Student: The target is an inorganic diphosphatase from Bacillota: MTSKQSIQKTQLSKTKKHTLKVTIDRPIGYTDKFGNVYPLNYGFVEGVIGGDGEEQDVYVLSRKISEPIDTFQGDLIAVITRNDDVEDKWVVAAPNENFTIEEIREKVHFIEQYFDSEIKLI

The starting nanobody, numbered sequentially along its chain, is: ELQLVESGGGLVQAGGSLTVSCAASGFTFSIAIMGWSRQAPGKERELVAYINNNGKTNYEDTVKGRFTISRDNAKNTLYLQMNSLKPEDTAMYYCARLDPPDDGREYWGQGTQVTVSG

Folding the sequences together gives this model.
């Protein structure tokens, strides 16, 4: 397969809830090489390839979980499209939790401030 | 479409100075984290310096005090002023737009060669 035809686009069909298992590789408190301290858990969905050829990156949101974690299971609630990048970022939230676009924007601003991006609710 | 075009490389004697430039287009330059990477023959590419969207800078230890990264947001141009050049600074220098979540996922130009002769 030379095409990066995304499995996630097929899985985003008519249903509103897309339950996903996220592996966290940048937990709350992680400091990257640019000095950003992560205020949320960040990771990827195994087996789903994003626009950059790597596994699909995910911001994890939860009103209940405020500590670093290794894995997370929740619902896909939004896609962040970067107008100046080849890849999207996904937002996965705890089951039965809802977030507005403005709440999502605030939570992801620590990174998304560096990109021209739009948030689309699922 | 994103484009990064480096220029200003060349041959310089040890102890000399050189400024390389990068013209950027296809993205909002003023909000991006920008950097310079270099790759010497037989070595891995390494980040030499970066500059945040608010002007904060960071440098690899071996170039601190000798190199200065700067940006001109009005001209969409990134600069690297290199002073007190050493033969070990010989490398291809790449302009990069940096992506913090992906650590190693950078958008690169074609590079400009800097050769420092002793």
């Amino acid at each position: 397969m030379t095409s990066k035809q995304s499995i996630q686009k097929t899985q985003l069909s008519k249903t509103k809830k897309h339950t996903l298992k996220v592996t966290i590789d940048r937990p709350i408190g992680y400091t990257d090489k640019f000095g950003n301290v992560y205020p949320l858990n960040y990771g990827f969905v195994e087996g789903v390839i994003g626009g950059d050829g790597e596994e699909q990156d995910v911001y994890v949101l939860s009103r209940k979980i405020s500590e670093p974690i290794d894995t997370f299971q929740g619902d896909l609630i939004a896609v962040i499209t970067r107008n100046d990048d080849v890849e999207d970022k996904w937002v996965v939230a705890a089951p039965n939790e809802n977030f507005t676009i403005e709440e999502i924007r605030e939570k992801v601003h620590f990174i998304e401030q560096y990109f021209d991006s739009e948030i689309k609710l699922i | 479409e994103l484009q990064l075009v480096e220029s200003g490389g060349g041959l310089v004697q040890a102890g000399g100075s050189l400024t390389v430039s990068c013209a950027a287009s296809g993205f909002t330059f003023s909000i991006a984290i920008m950097g310079w990477s270099r790759q010497a023959p037989g070595k891995e590419r390494e980040l030499v310096a970066y500059i945040n969207n608010n002007g904060k800078t960071n440098y690899e230890d071996t170039v601190k005090g000798r190199f200065t990264i700067s940006r001109d947001n009005a001209k969409n141009t990134l600069y690297l002023q290199m002073n007190s050049l050493k033969p070990e600074d010989t490398a291809m220098y790449y302009c990069a737009r940096l992506d913090p979540p992906d650590d190693g996922r950078e958008y690169w130009g074609q590079g400009t060669q800097v050769t420092v002769s002793g």

Tutor: All structures and outcomes here are computed predictions, not measurements, and real binding may differ.

Student: What does A32F+R97I do to the nanobody?

Tutor: It ranks far worse. Binder R97, in CDR3, forms a salt bridge with target D84, hydrogen-bonds to the backbones of D84 and Y114, and rests against F115. A32, in CDR1, only grazes Y114. Lost polar bonds or added bulk could be responsible, but the candidate cannot be placed reliably on the target.

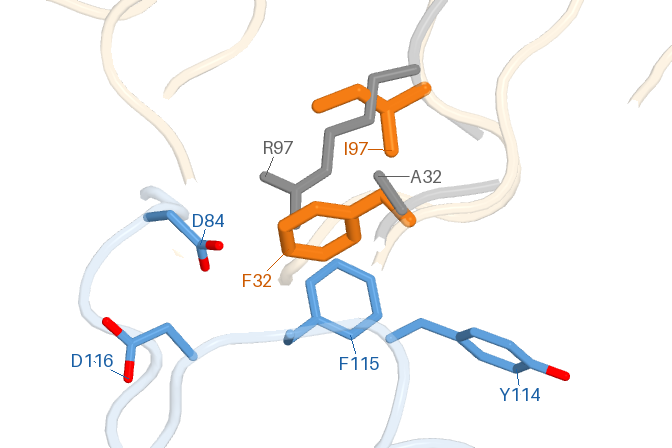
A32F+R97I overlaid on the earlier pose near target D84, Y114 and F115, with old side chains gray, new ones orange and target residues blue. The close-ups each come from a single predicted structure, whose polar contacts are dashed; the text counts only contacts that most of the models share.

Student: What about Y50N, in CDR2?

Tutor: It is predicted to be very harmful. The binder's tyrosine lies against target F34, and with asparagine no dependable pose emerges. A small polar side chain probably cannot cover that hydrophobic ring.

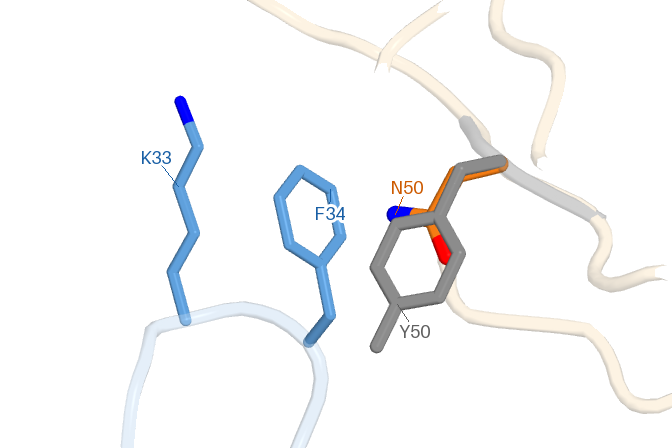
Y50N overlaid on the earlier pose beside target K33 and F34.

Student: And I31P+Y107M?

Tutor: The pair is far inferior by the score. Binder I31, in CDR1, touches target Y114 and F115, while Y107, in CDR3, hydrogen-bonds to target D85. Proline may distort the loop and methionine lacks the hydroxyl, but the new pose is uncertain and neither can be singled out.

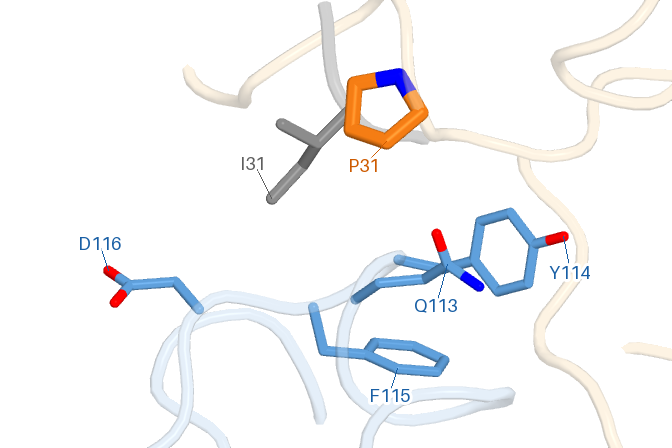
I31P near target Y114 and F115.

Student: How does I31L+R105Y fare?

Tutor: It ranks about the same and is not kept. Leucine holds on to target Y114 and trades F115 for D116. In CDR3, tyrosine gives up the arginine's salt bridges to target D52 and E54 without finding a steady partner, which suggests those bridges are dispensable. Binder R97 also loses its bond to the Y114 backbone.

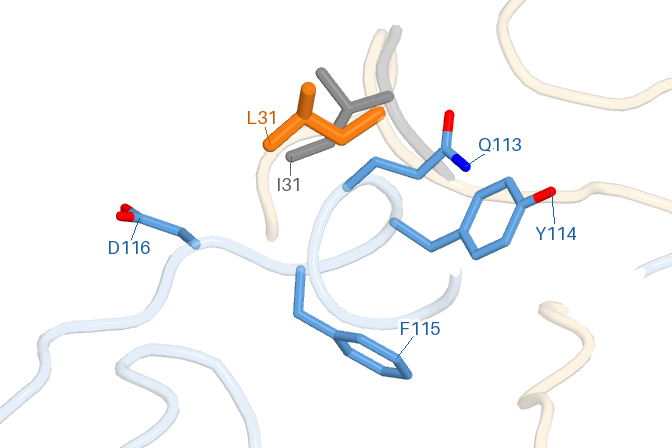
I31L beside target Y114, F115 and D116.

Student: What happens with Y107H?

Tutor: This candidate is predicted to bind far worse. The tyrosine's hydrogen bond to target D85 may depend on a reach that histidine lacks, though there is no trustworthy new pose to check.

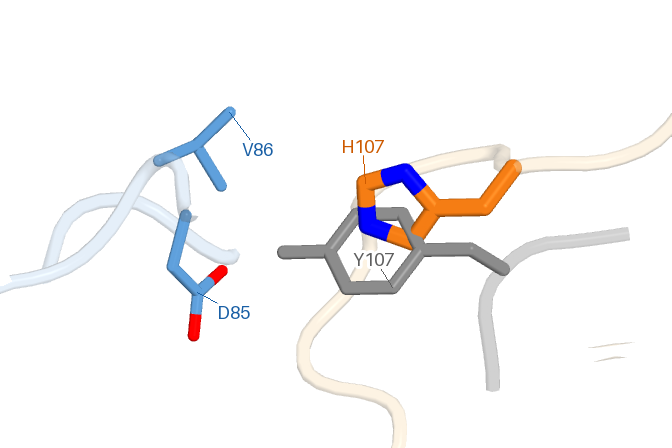
Y107H overlaid on the earlier pose near target D85 and V86.

Student: And I31M?

Tutor: It ranks far worse, and its placement is unresolved. Flexible methionine may fit target Y114 and F115 less snugly than branched isoleucine or leucine. Being hydrophobic is apparently not enough.

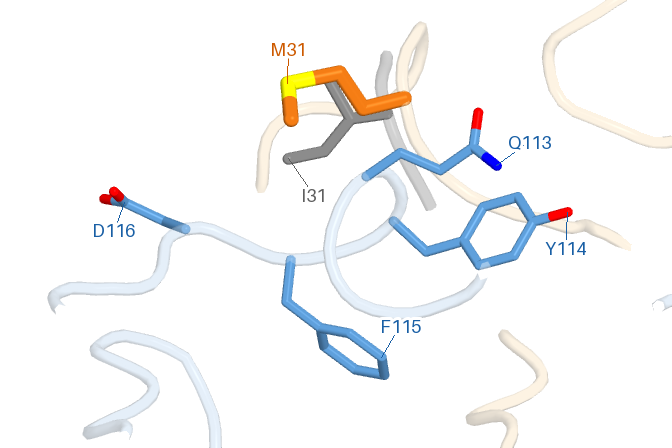
I31M next to target Y114 and F115.

Student: What does I31T do?

Tutor: It ranks worse, though the drop is smaller than with methionine. Threonine keeps the branching but is shorter and more polar, so it probably covers target Y114 and F115 less well. Its pose is also uncertain.

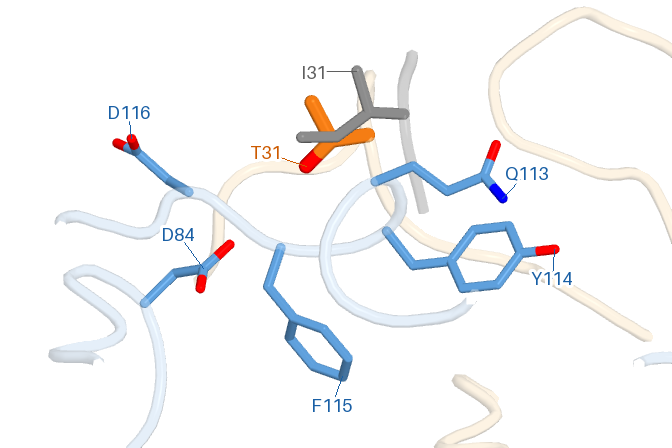
I31T with target Q113, Y114 and F115.

Student: How about R97K+R105Y?

Tutor: The pair is predicted to be harmless, but brings no gain, so the starting sequence remains the working design. Lysine only brushes target D84 and F115. Tyrosine exchanges the bridges to target D52 and E54 for glancing contact with D85 and V86, and binder P100 loses its backbone bond to target R26. The contacts do not explain why these losses cost so little.

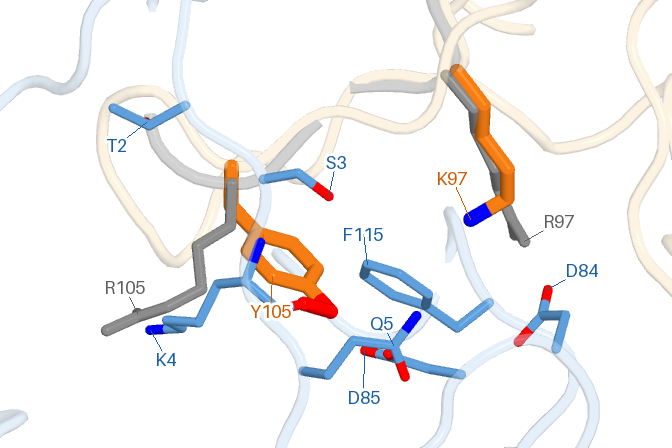
R97K+R105Y near target D84, D85 and F115.

Student: And R97N alone?

Tutor: It is far inferior by the score, with no reliable pose. Asparagine is short and neutral and cannot form the salt bridge to target D84. Since lysine is tolerated in the previous pair, a long, positive side chain may matter more than the exact hydrogen bonds.

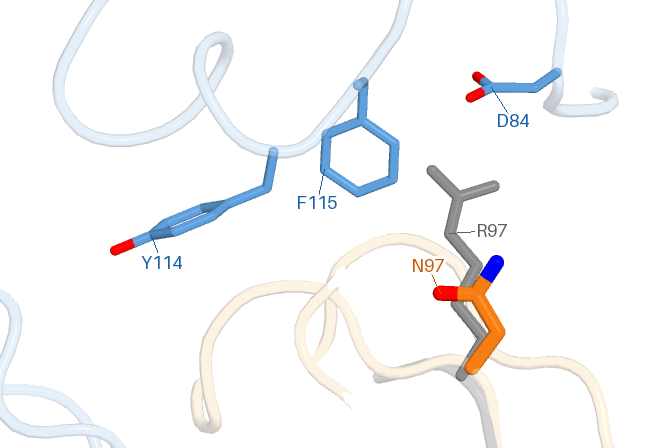
R97N overlaid on the earlier pose by target D84, Y114 and F115.

Student: What comes of P100G+D102Y, in CDR3?

Tutor: Predicted binding is far worse. Binder P100 nestles among target F34, I111, Y114 and F115, while D102 pairs with target K89 amid several acidic residues. Glycine would remove packing and loosen the loop, and tyrosine would remove the charge pair. Either could explain why the candidate finds no convincing position.

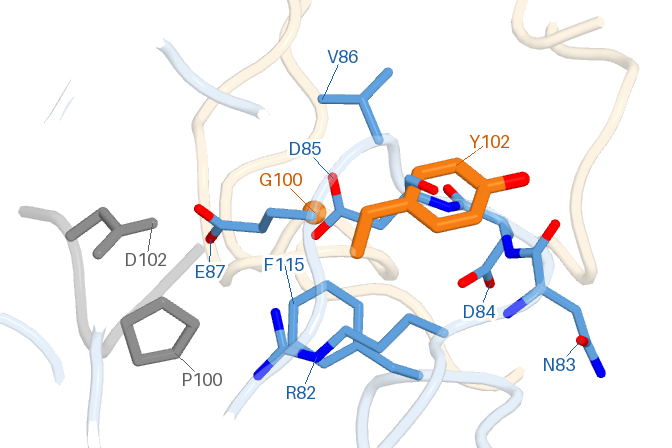
P100G+D102Y overlaid on the earlier pose near target R82, E87 and F115.

Student: What about T28Y, in CDR1?

Tutor: It is predicted to be harmful. The threonine only skims target D84, and the tyrosine version has no clear placement. A large ring may be hard to accommodate, but the contacts offer little explanation.

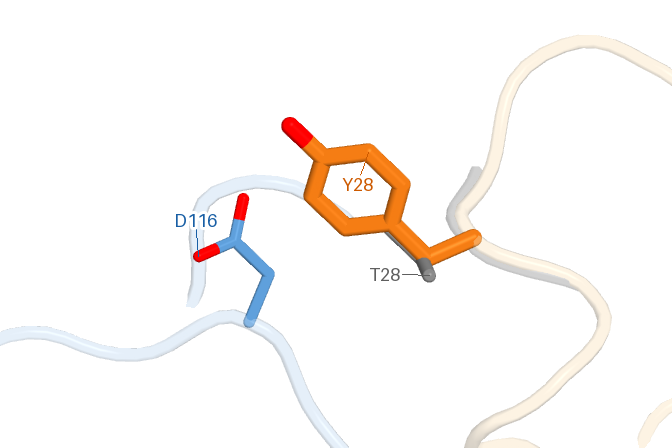
T28Y with target D116.

Student: And P101D?

Tutor: It ranks better and becomes the working design. The proline contacts target Y42 and I111, with a backbone bond to R26. Aspartate keeps the I111 contact and forms salt bridges with target R82 and K89. Pairing with both positive residues seems to outweigh the nearby negative charge of target E112 and the loss of binder D99's bridge to R82.

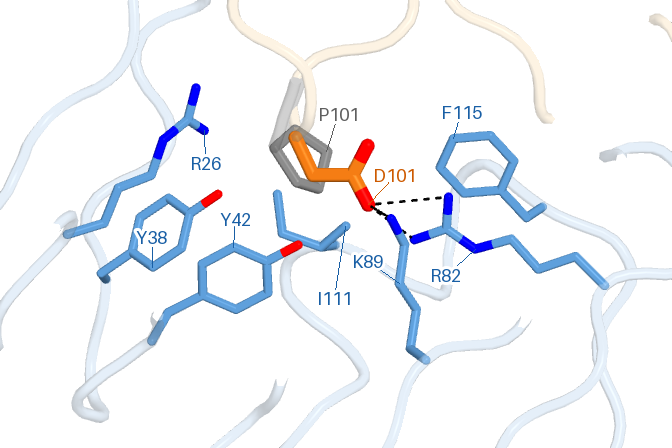
P101D among target R26, Y42, R82, K89 and I111.

Student: What does P100L do next door?

Tutor: It is predicted to be very harmful, leaving the pose in doubt. Leucine is hydrophobic too, so the pocket formed by target F34, I111, Y114 and F115 probably favors proline's compact shape or the rigid turn it imposes.

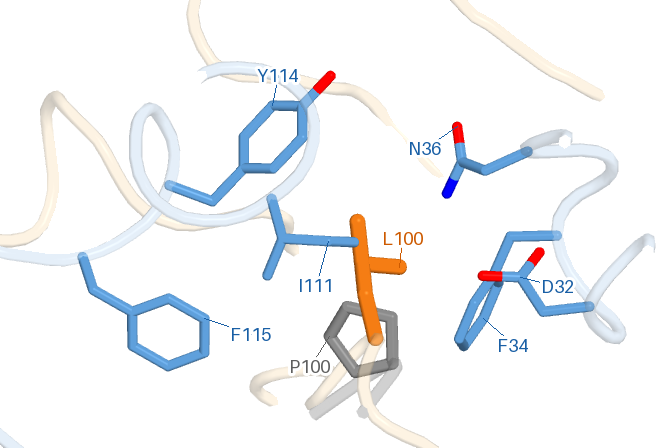
P100L among target F34, I111, Y114 and F115.

Student: How does N52K+L98I compare?

Tutor: It is level by the score and is not carried forward. Binder N52, in CDR2, has no steady partner, whereas lysine hydrogen-bonds to target N36, Y114 and the F34 backbone. Binder position 98 touches F34 either way. Other shifts may cancel the gain: binder I33 leaves F34, Y50 loses a bond it makes to the target K33 backbone in the working design, and D102 approaches the like charge of target E54.

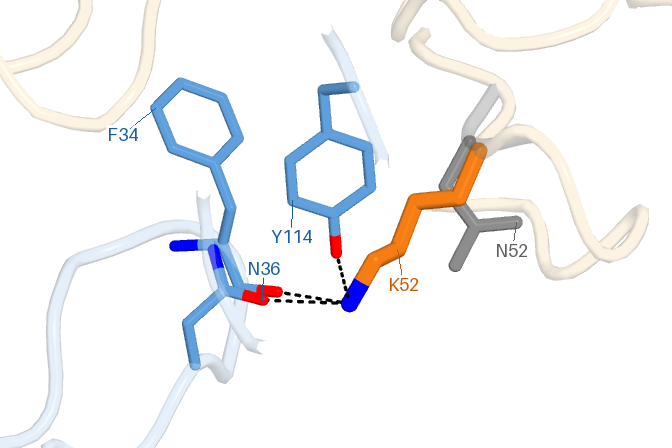
N52K beside target F34, N36 and Y114.

Student: What about Y50W?

Tutor: This mutation is predicted to be helpful and joins the working design. Tryptophan drops the bond to the target K33 backbone but still lies against F34. Its broader ring probably covers F34 better, which fits the poor result with small, polar asparagine.

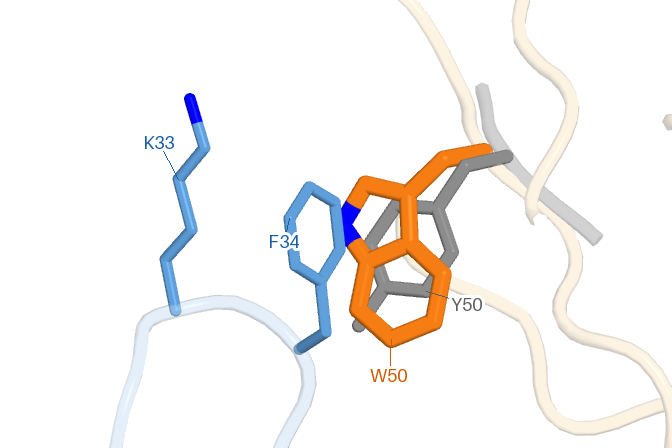
Y50W beside target K33 and F34.

Student: And I33L, in CDR1?

Tutor: It is inferior by the score. Isoleucine touches both target F34 and Y114, while leucine reaches only F34. Binder D99 regains its bridge to target R82, but that apparently does not make up for no longer spanning the two rings.

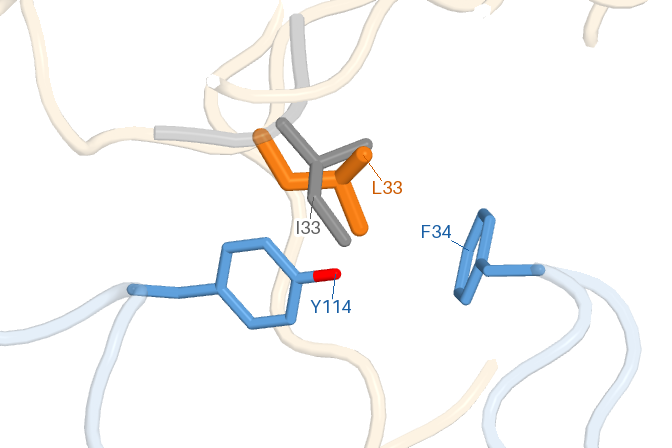
I33L with target F34 and Y114.

Student: What happens with N52K+D99I?

Tutor: The candidate is predicted to bind better, and both mutations are kept. Lysine again bonds to target N36, Y114 and the F34 backbone. In CDR3, isoleucine preserves contact with target F115 while removing a negative charge near D85, and binder R97 gains contacts with D84 and F115. Relieving repulsion plausibly helps, given that N52K+L98I brings no gain, but neither mutation is tested alone.

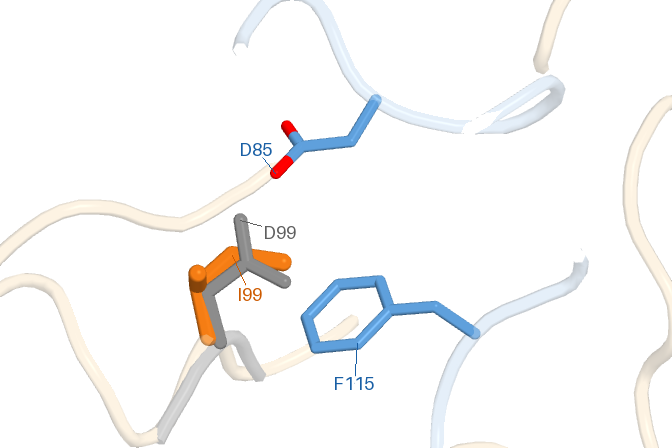
D99I near target D85 and F115.

Student: How about A32Y+R97L?

Tutor: It ranks far worse. Tyrosine leans on target Y114, which alanine hardly reaches, but leucine loses all the arginine's contacts with D84, Y114 and F115. Binder I31 also loses its packing with Y114, K52 its bond to Y114, and P100 its bond to target R26. This fits a need for positive charge at binder position 97, though crowding at 32 may contribute.

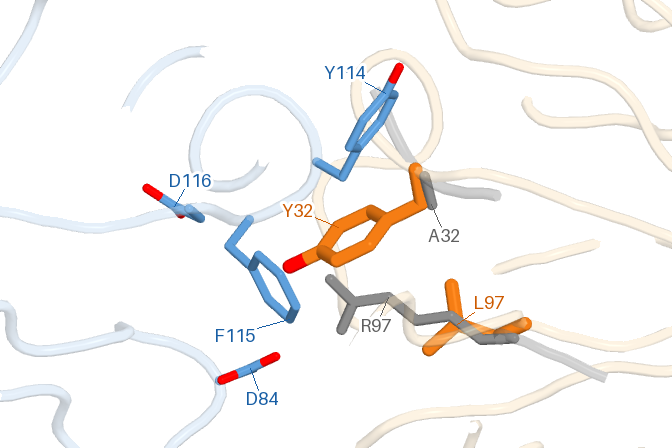
A32Y+R97L near target D84, Y114 and F115.

Student: And I31T on the current working design?

Tutor: Here it is predicted to be harmless, with no gain, so isoleucine stays. Threonine only grazes target Q113 and Y114 instead of resting on Y114 and F115, while binder K52 gains contact with target F34. The same mutation ranks worse on the starting design, so the accumulated changes may make the interface less dependent on this position.

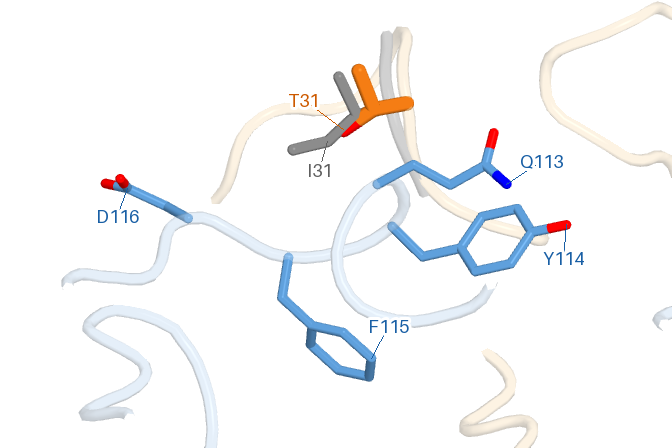
I31T beside target Q113, Y114 and F115.

Student: Which design is best overall?

Tutor: The one carrying Y50W+N52K+D99I+P101D ranks far better than the start and has a confidently predicted interface. Its sequence is: ELQLVESGGGLVQAGGSLTVSCAASGFTFSIAIMGWSRQAPGKERELVAWIKNNGKTNYEDTVKGRFTISRDNAKNTLYLQMNSLKPEDTAMYYCARLIPDDDGREYWGQGTQVTVSG

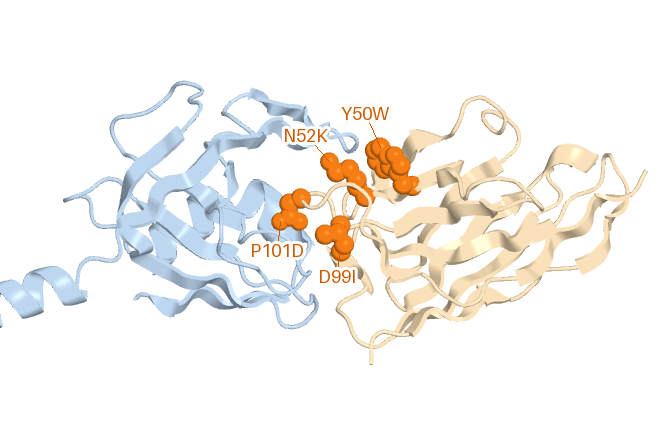
The final complex, with the target pale blue, the binder pale orange and side chains that differ from the start as orange spheres.

Student: What does this target want from a binder?

Tutor: The predictions favor closely fitted hydrophobic cover for target F34, Y114 and F115. On the binder, that means a large aromatic at 50, isoleucine at 33 and proline at 100, supported by a branched hydrophobic residue at 31.

Around that core, they favor matched charges and hydrogen bonds: a long positive side chain at binder position 97 for target D84, aspartate at 101 for target R82 and K89, and tyrosine at 107 for target D85. Lysine at 52 and isoleucine at 99 are favored together, while 105 seems more tolerant.

They argue against a small polar residue at 50, a neutral one at 97, tyrosine at 28 and histidine at 107. Even swaps between hydrophobic residues, such as I31M, I33L and P100L, are predicted to weaken binding, so shape appears to matter as much as chemistry.